Nanobody swaps against a DUF6848 domain-containing protein

The target is a DUF6848 domain-containing protein from Eubacteriales, possibly just one domain of it: MEQNKKAATKLEELREAYKSTGKKVYEVTITIEEDDESKKELGFIFRKPNTASYDRYMKMASASSTKAIRTFIQDNIVPEQEEELRDVVEEYPASAISIGEKLLYMLGLSKATSVKKL

The starting nanobody, numbered sequentially along its chain: QVQLVESGGGLVQAGGSLTLSCVASGRTLRRYTIGWFRQAPGKEREFVAAIQVSLGVTNYADSVKGRFTISRDDAKNTVYLQMNSLKPEETAVYYCAARDLPLPRSSAEDYDYWGQGTQVTVSS

Folding the sequences together gives this model.
Amino acid sequence: MEQNKKAATKLEELREAYKSTGKKVYEVTITIEEDDESKKELGFIFRKPNTASYDRYMKMASASSTKAIRTFIQDNIVPEQEEELRDVVEEYPASAISIGEKLLYMLGLSKATSVKKL
Amino acid sequence: QVQLVESGGGLVQAGGSLTLSCVASGRTLRRYTIGWFRQAPGKEREFVAAIQVSLGVTNYADSVKGRFTISRDDAKNTVYLQMNSLKPEETAVYYCAARDLPLPRSSAEDYDYWGQGTQVTVSS
Repeated sequence: MEQNKKAATKLEELREAYKSTGKKVYEVTITIEEDDESKKELGFIFRKPNTASYDRYMKMASASSTKAIRTFIQDNIVPEQEEELRDVVEEYPASAISIGEKLLYMLGLSKATSVKKL
Repeated sequence: QVQLVESGGGLVQAGGSLTLSCVASGRTLRRYTIGWFRQAPGKEREFVAAIQVSLGVTNYADSVKGRFTISRDDAKNTVYLQMNSLKPEETAVYYCAARDLPLPRSSAEDYDYWGQGTQVTVSS
């Protein structure tokens, strides 16, 4: 039983590793239409963004929302998935928007009605 | 592809201390789990310690807990094994190994990349 699990996916091991530390992470799952009839589901784990990452995103978003979101997700991806995320975004540019919007929603940065009228 | 080079082996008296280094090239160690294994003549390769480099999560063989410490230096792309209170039976070739998966496993077959080894000899 346990021997068969030594081939556990990188994502399953990442979940366990980060859970054991108690660090706050956010998992985003997307579906990629690879070719004609094939799909794959990909999961990415993100760290909680620091103030500098938020500031960079906000400053860049006024000029290019696409570049801002690509930078934001690359800033906050866990180190174990940095290359995988880069490769996926290079091959499927629209994936950056899908990933980034889901991440921003989980962080409470959607353009939700929670904005207080001043 | 990551390449690993061990150093810091040598001759030490029982009760002494030694620090081994595992320097990586080709890739940063931050994505890897690094393990130390040792093999005495006529014996099977034995797990010593492992560290998941980015998080610092560690695993130690029971026989070395409290005496050995695994650590990393991201700036030097290096993992260290500090060995204190060494015993003659810890004479072995010590190997550094890397796993492109995050859990600090204790089985040698879970590791994909291996260094050449460094000899540690503990005299009585």

All structures and binding outcomes here are computational predictions, not measurements.

Round 1 is L101->E/P102->K/L103->F in the binder's CDR3. These residues lie along a target helix: L101 against K10 and E13, P102 against E13 and L14, and L103 against E13, E16 and A17, with a backbone hydrogen bond to E13. The variant ranks far worse than the starting design. The model cannot place it reliably, so there are no new contacts to read. Putting charges and a bulky ring into a nonpolar stretch probably spoils its fit.

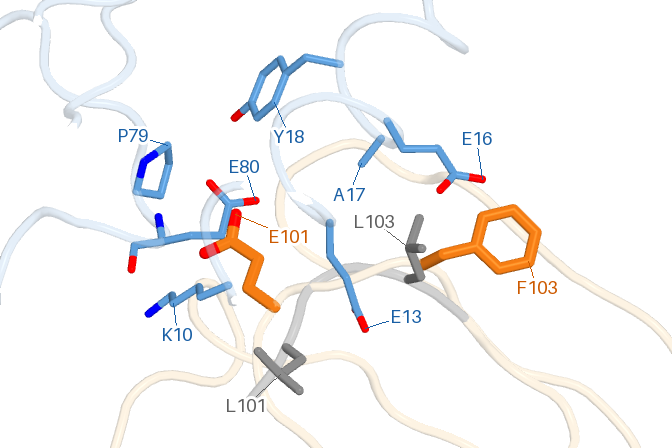
L103->F and L101->E near target K10, E13, E16 and A17, overlaid on the earlier pose, with old side chains gray, new ones orange and target residues blue. Throughout, dashed lines are the polar contacts of just the one model drawn; some don't hold up in repeat predictions, and the text doesn't count them.

Round 2 tries R99->F/R105->F/D110->S, also in CDR3. Both arginines form salt bridges with target E13, while D110 has no lasting contact. The calculation strongly disfavors this, and no dependable pose emerges. Phenylalanine cannot pair with a carboxylate, so leaving target E13 without its partners is the likely cost.

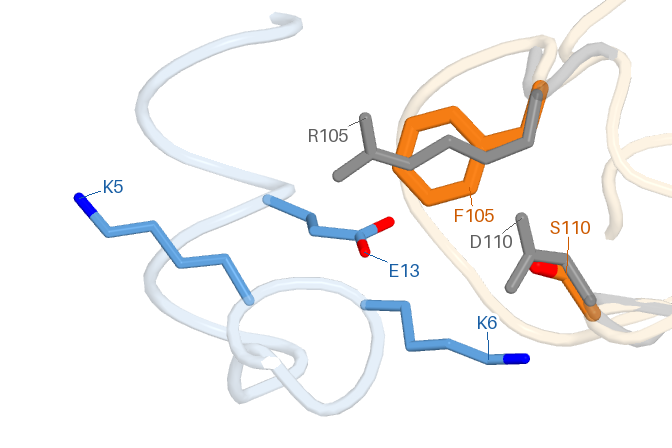
R105->F and D110->S with target K5, K6 and E13, overlaid on the earlier pose.

Round 3 combines R30->S/Q52->L/P102->K. R30 in CDR1 rests on target P79, near the similarly charged R47. Q52 in CDR2 hydrogen-bonds to target E80, and P102 sits on target E13 and L14. The result is a much poorer predicted binder with an uncertain position. P102->K is shared with round 1, which makes it a suspect, although all three loops change here.

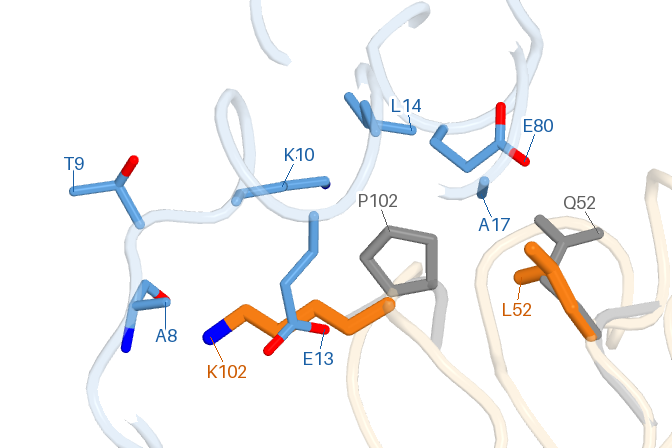
P102->K and Q52->L near target K10, E13, L14 and E80, overlaid on the earlier pose.

Round 4 makes S54->A/L55->F in CDR2. S54 touches P79 and hydrogen-bonds to E80 in a target loop, and L55 nestles among target A17, Y18, T21 and K23. The pair is predicted to be very damaging, again without a trustworthy pose. Alanine lacks serine's hydroxyl and phenylalanine may be too large for the leucine's spot, so either could be responsible.

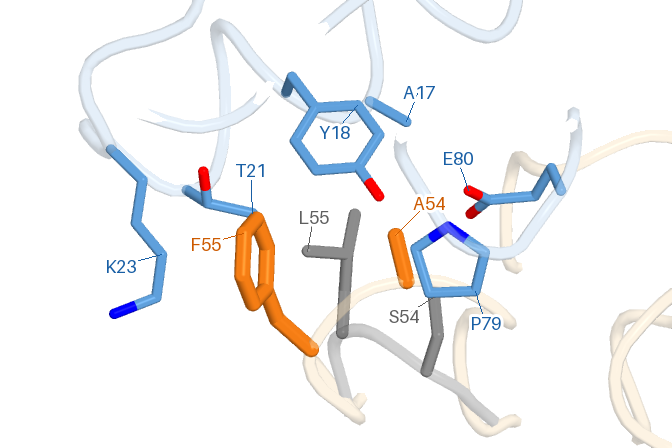
L55->F and S54->A with target A17, Y18, T21, K23, P79 and E80.

Round 5 is V57->I/S106->P/D110->E. V57 in CDR2 only grazes target S20 and T21, and the two CDR3 residues make no persistent contact. This ranks better and becomes the working design. I57 now packs against target A17 and T21, while P106 and E110 stay off the target. An extra carbon reaching the helix is a plausible explanation, but the proline could also help by stiffening CDR3.

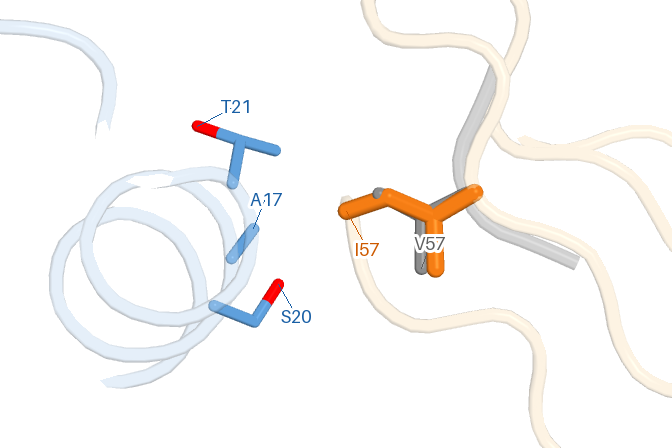
V57->I beside target A17, S20 and T21.

Round 6 tests T28->S/R30->S/E110->D. In the working design, R30 lies on target P79 and forms a salt bridge with target E82; T28 and E110 have no regular partners. The variant scores below the working design. S30 makes neither of the arginine's contacts. Binder L55 also loses target K23, and binder D100 loses its bridge to target K10. Serine is probably too short to replace an arginine that supplies both packing and charge.

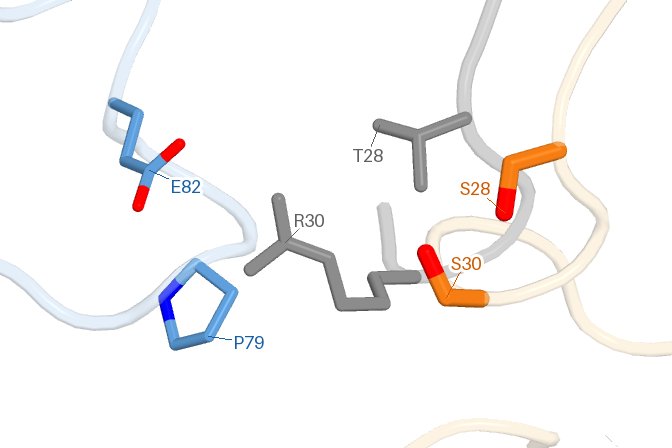
R30->S and T28->S with target P79 and E82.

Round 7 brings R27->Y/S54->P. R27 in CDR1 packs against target E83 and pairs with its charge, and S54 contacts target P79 and E80. The combination is a poorer predicted binder. Y27 finds no stable partner, and P54 touches E80 but has no hydrogen to donate to it. The binder's R30 and D100 lose their bridges to target E82 and K10, and its L101 leaves target T9. Removing two polar links seems to loosen the wider interface.

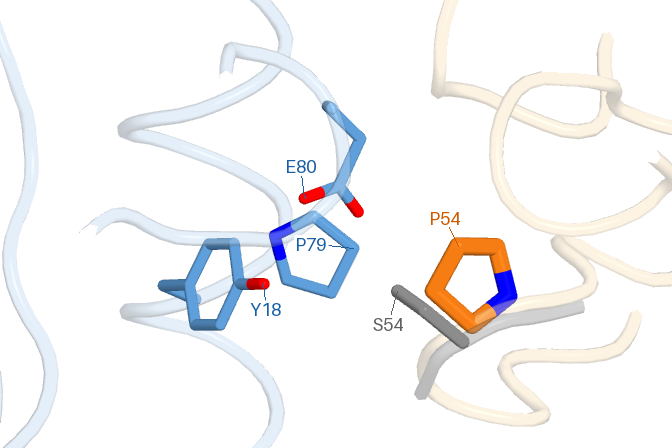
S54->P with target Y18, P79 and E80.

Round 8 uses R99->H/R105->K on the two arginines bridging target E13. It ranks far below the working design, and the model settles on no convincing arrangement. Histidine is shorter and mostly neutral, while lysine keeps the charge but lacks arginine's flat, multi-donor tip. One lysine is apparently not enough to stand in for this pair.

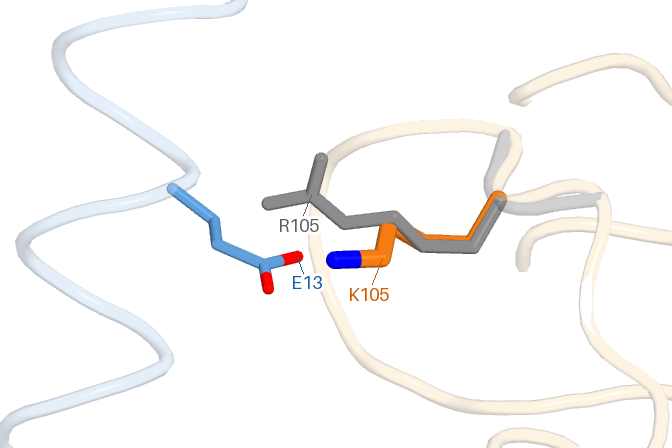
R105->K beside target E13, overlaid on the earlier pose.

Round 9 is R105->L/D112->V. R105 pairs with target E13, and in the working design D112 of CDR3 pairs with target K6. The calculation heavily disfavors the variant and leaves its placement in doubt. Neither nonpolar replacement can form a salt bridge, which likely weakens the predicted hold on the helix.

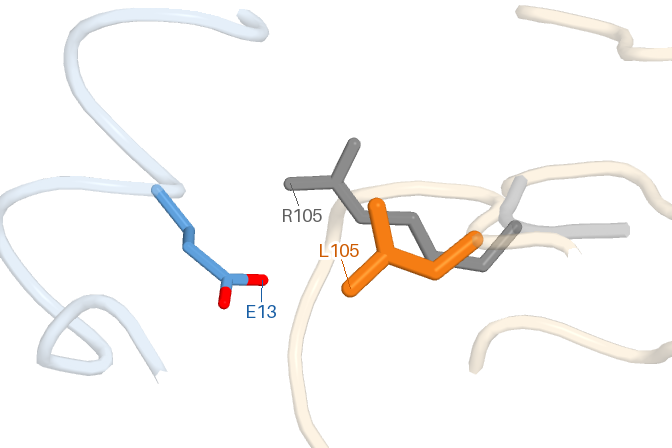
R105->L beside target E13.

Round 10 tries I57->M/R105->W/D112->L. I57 packs on target A17 and T21, and the other two bridge target E13 and K6. Predicted binding is much poorer, with no reliable complex. The same charges disappear as in round 9, which may be explanation enough, so little can be said about methionine at 57.

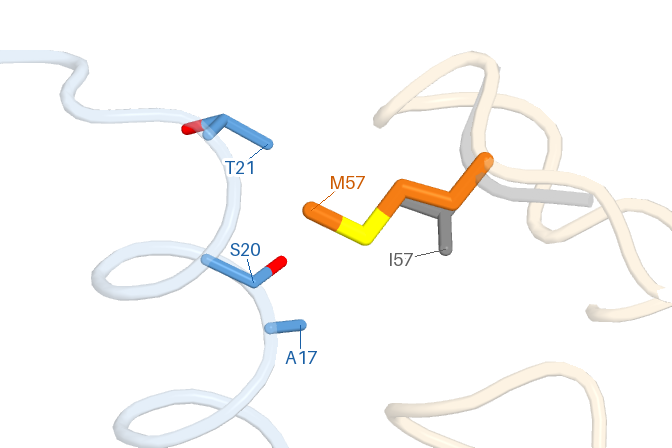
I57->M near target A17, S20 and T21, overlaid on the earlier pose.

Round 11 makes L55->E/D100->N/D112->Y. L55 sits among target A17, Y18, T21 and K23, while D100 and D112 bridge target K10 and K6. This one ranks worse. E55 keeps Y18 and T21 and gains a salt bridge to K23, but gives up A17. N100 only brushes K6 and K10, and Y112 makes no lasting contact. Elsewhere, binder R31 gains a bridge to target E82 and moves away from K10, binder S54 hydrogen-bonds to target Y18, and binder L101 loses target T9. The new polar contacts apparently fail to repay the lost lysine pairings and packing.

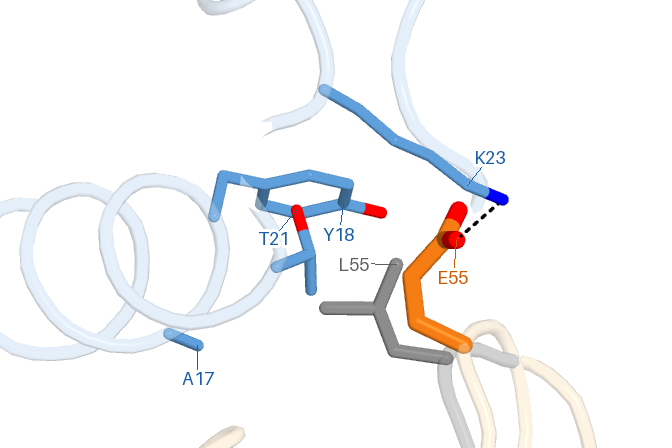
L55->E with target A17, Y18, T21 and K23.

Round 12 pairs Q52->L/P102->S, replacing a hydrogen-bond partner of target E80 and the proline on target E13 and L14. It scores far below the working design and yields no credible pose. Serine now joins lysine among the P102 replacements in strongly disfavored variants. Proline's ring may provide both packing and a fixed loop shape, although Q52->L also recurs from round 3.

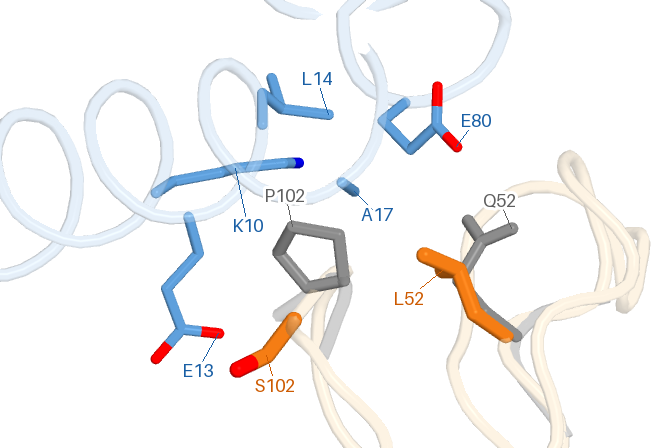
P102->S and Q52->L near target E13, L14, A17 and E80, overlaid on the earlier pose.

Round 13 is I34->M/Q52->L. I34 in CDR1 has no sustained contact, and Q52 hydrogen-bonds to target E80. The calculation strongly favors this pair, and it becomes the working design. M34 stays off the target, and L52 only skims target A17 and E80. Binder D100 now packs against and bridges target K6, whose bridge to binder D112 is gone, and binder R30 sits near target R47 again. These contacts hardly explain so large a gain; a change in how the loops are supported is possible. Since L52 is acceptable here, suspicion in rounds 3 and 12 shifts further toward the loss of P102.

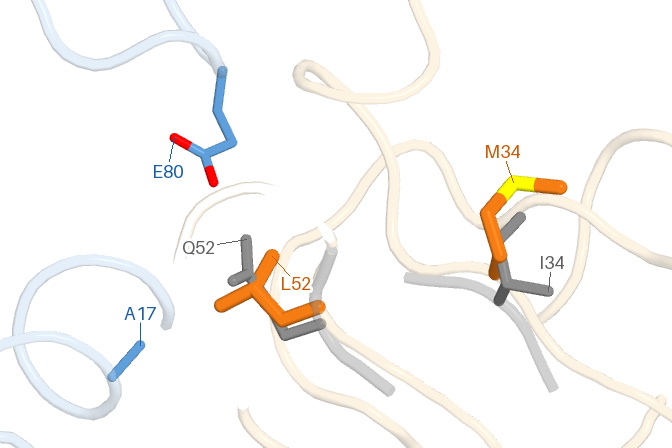
Q52->L and I34->M with target A17 and E80.

Round 14 tests L52->F/I57->V/P104->S. L52 lightly touches target A17 and E80, I57 packs on target A17 and T21, and P104 in CDR3 has no steady partner. The set is predicted to be highly damaging, and its pose is unresolved. Valine at 57 allowed a pose in the starting design, so crowding by F52 or a floppier CDR3 seems the likelier cause.

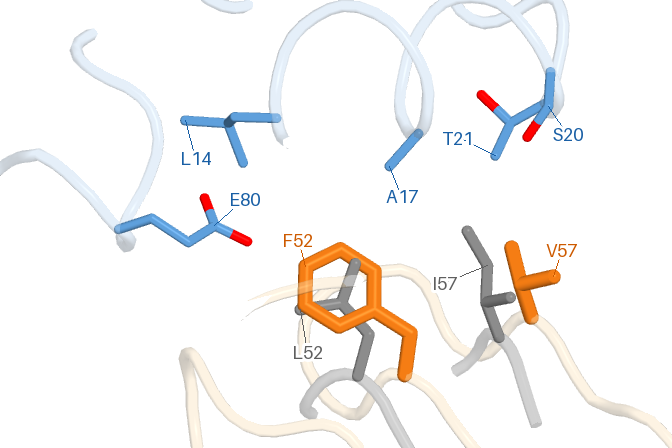
L52->F and I57->V with target L14, A17, S20, T21 and E80.

Round 15 combines R27->K/L103->Y/R105->Y. R27 bridges target E83, L103 lies on target E13, E16 and A17, and R105 bridges E13. The variant ranks much worse, with no secure placement. As in earlier rounds, losing R105 or putting a ring at 103 could account for that, so K27 cannot be judged.

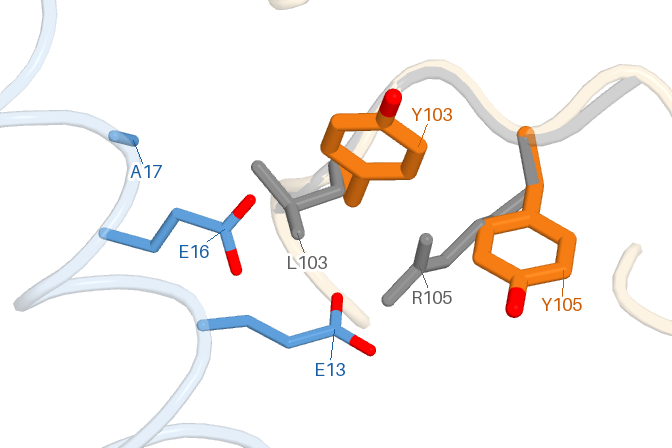
L103->Y and R105->Y near target E13, E16 and A17, overlaid on the earlier pose.

Round 16 makes L29->I/T33->A at two CDR1 positions that have no consistent contact with the target. The swaps are predicted to be advantageous and are carried forward. Neither new residue engages the target, and binder L101 stops packing on target K6. The contacts do not explain the improvement, which may come from subtle reshaping of CDR1.

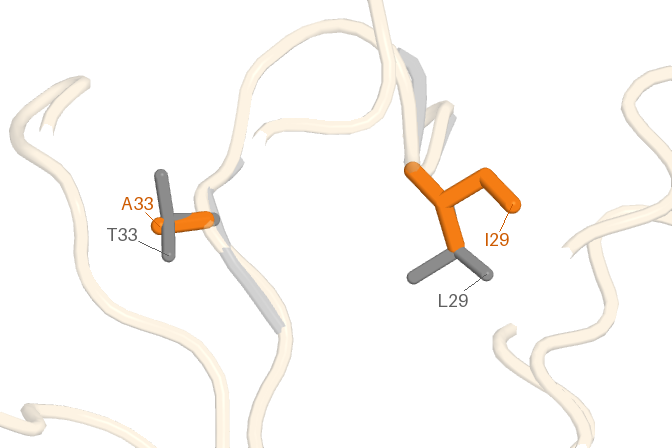
L29->I and T33->A, with no target residue close enough to be drawn.

The round 16 design is the best overall. It carries L29->I/T33->A/I34->M/Q52->L/V57->I/S106->P/D110->E, ranks far better than the start and has a confidently modelled interface: QVQLVESGGGLVQAGGSLTLSCVASGRTIRRYAMGWFRQAPGKEREFVAAILVSLGITNYADSVKGRFTISRDDAKNTVYLQMNSLKPEETAVYYCAARDLPLPRPSAEEYDYWGQGTQVTVSS

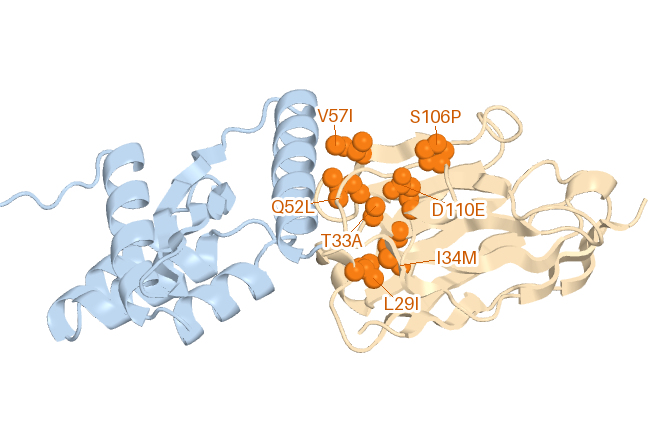
The final complex, with the target pale blue, the binder pale orange and side chains that differ from the start as orange spheres.

For this target, the predictions favor charge pairing around a nonpolar strip on the helix running from K6 to T21. The binder's R99 and R105 bridge target E13, and its D100 bridges target K6 and K10. Binder L101, P102 and L103 cover the helix from T9 to A17, with the L103 backbone bonded to target E13. Binder L55 and I57 extend that packing over target A17, Y18 and T21, where medium-sized aliphatic side chains appear to fit.

The neighboring acidic patch suits arginines and a small hydrogen-bond donor. Binder R27 pairs with target E83, and binder R31 with target E83 and E84. Binder R30 and S54 rest on target P79, and S54 bonds to target E80.

The calculations argue against replacing the binder's R99, R105 or P102, stripping its charges at 27, 30 or 100, losing the serine at 54, or putting aromatic rings at 52, 55 or 103. Every swap came with others, so these are patterns, with no position tested alone. The favored variants keep the central contacts and make modest changes at their edges or away from the target.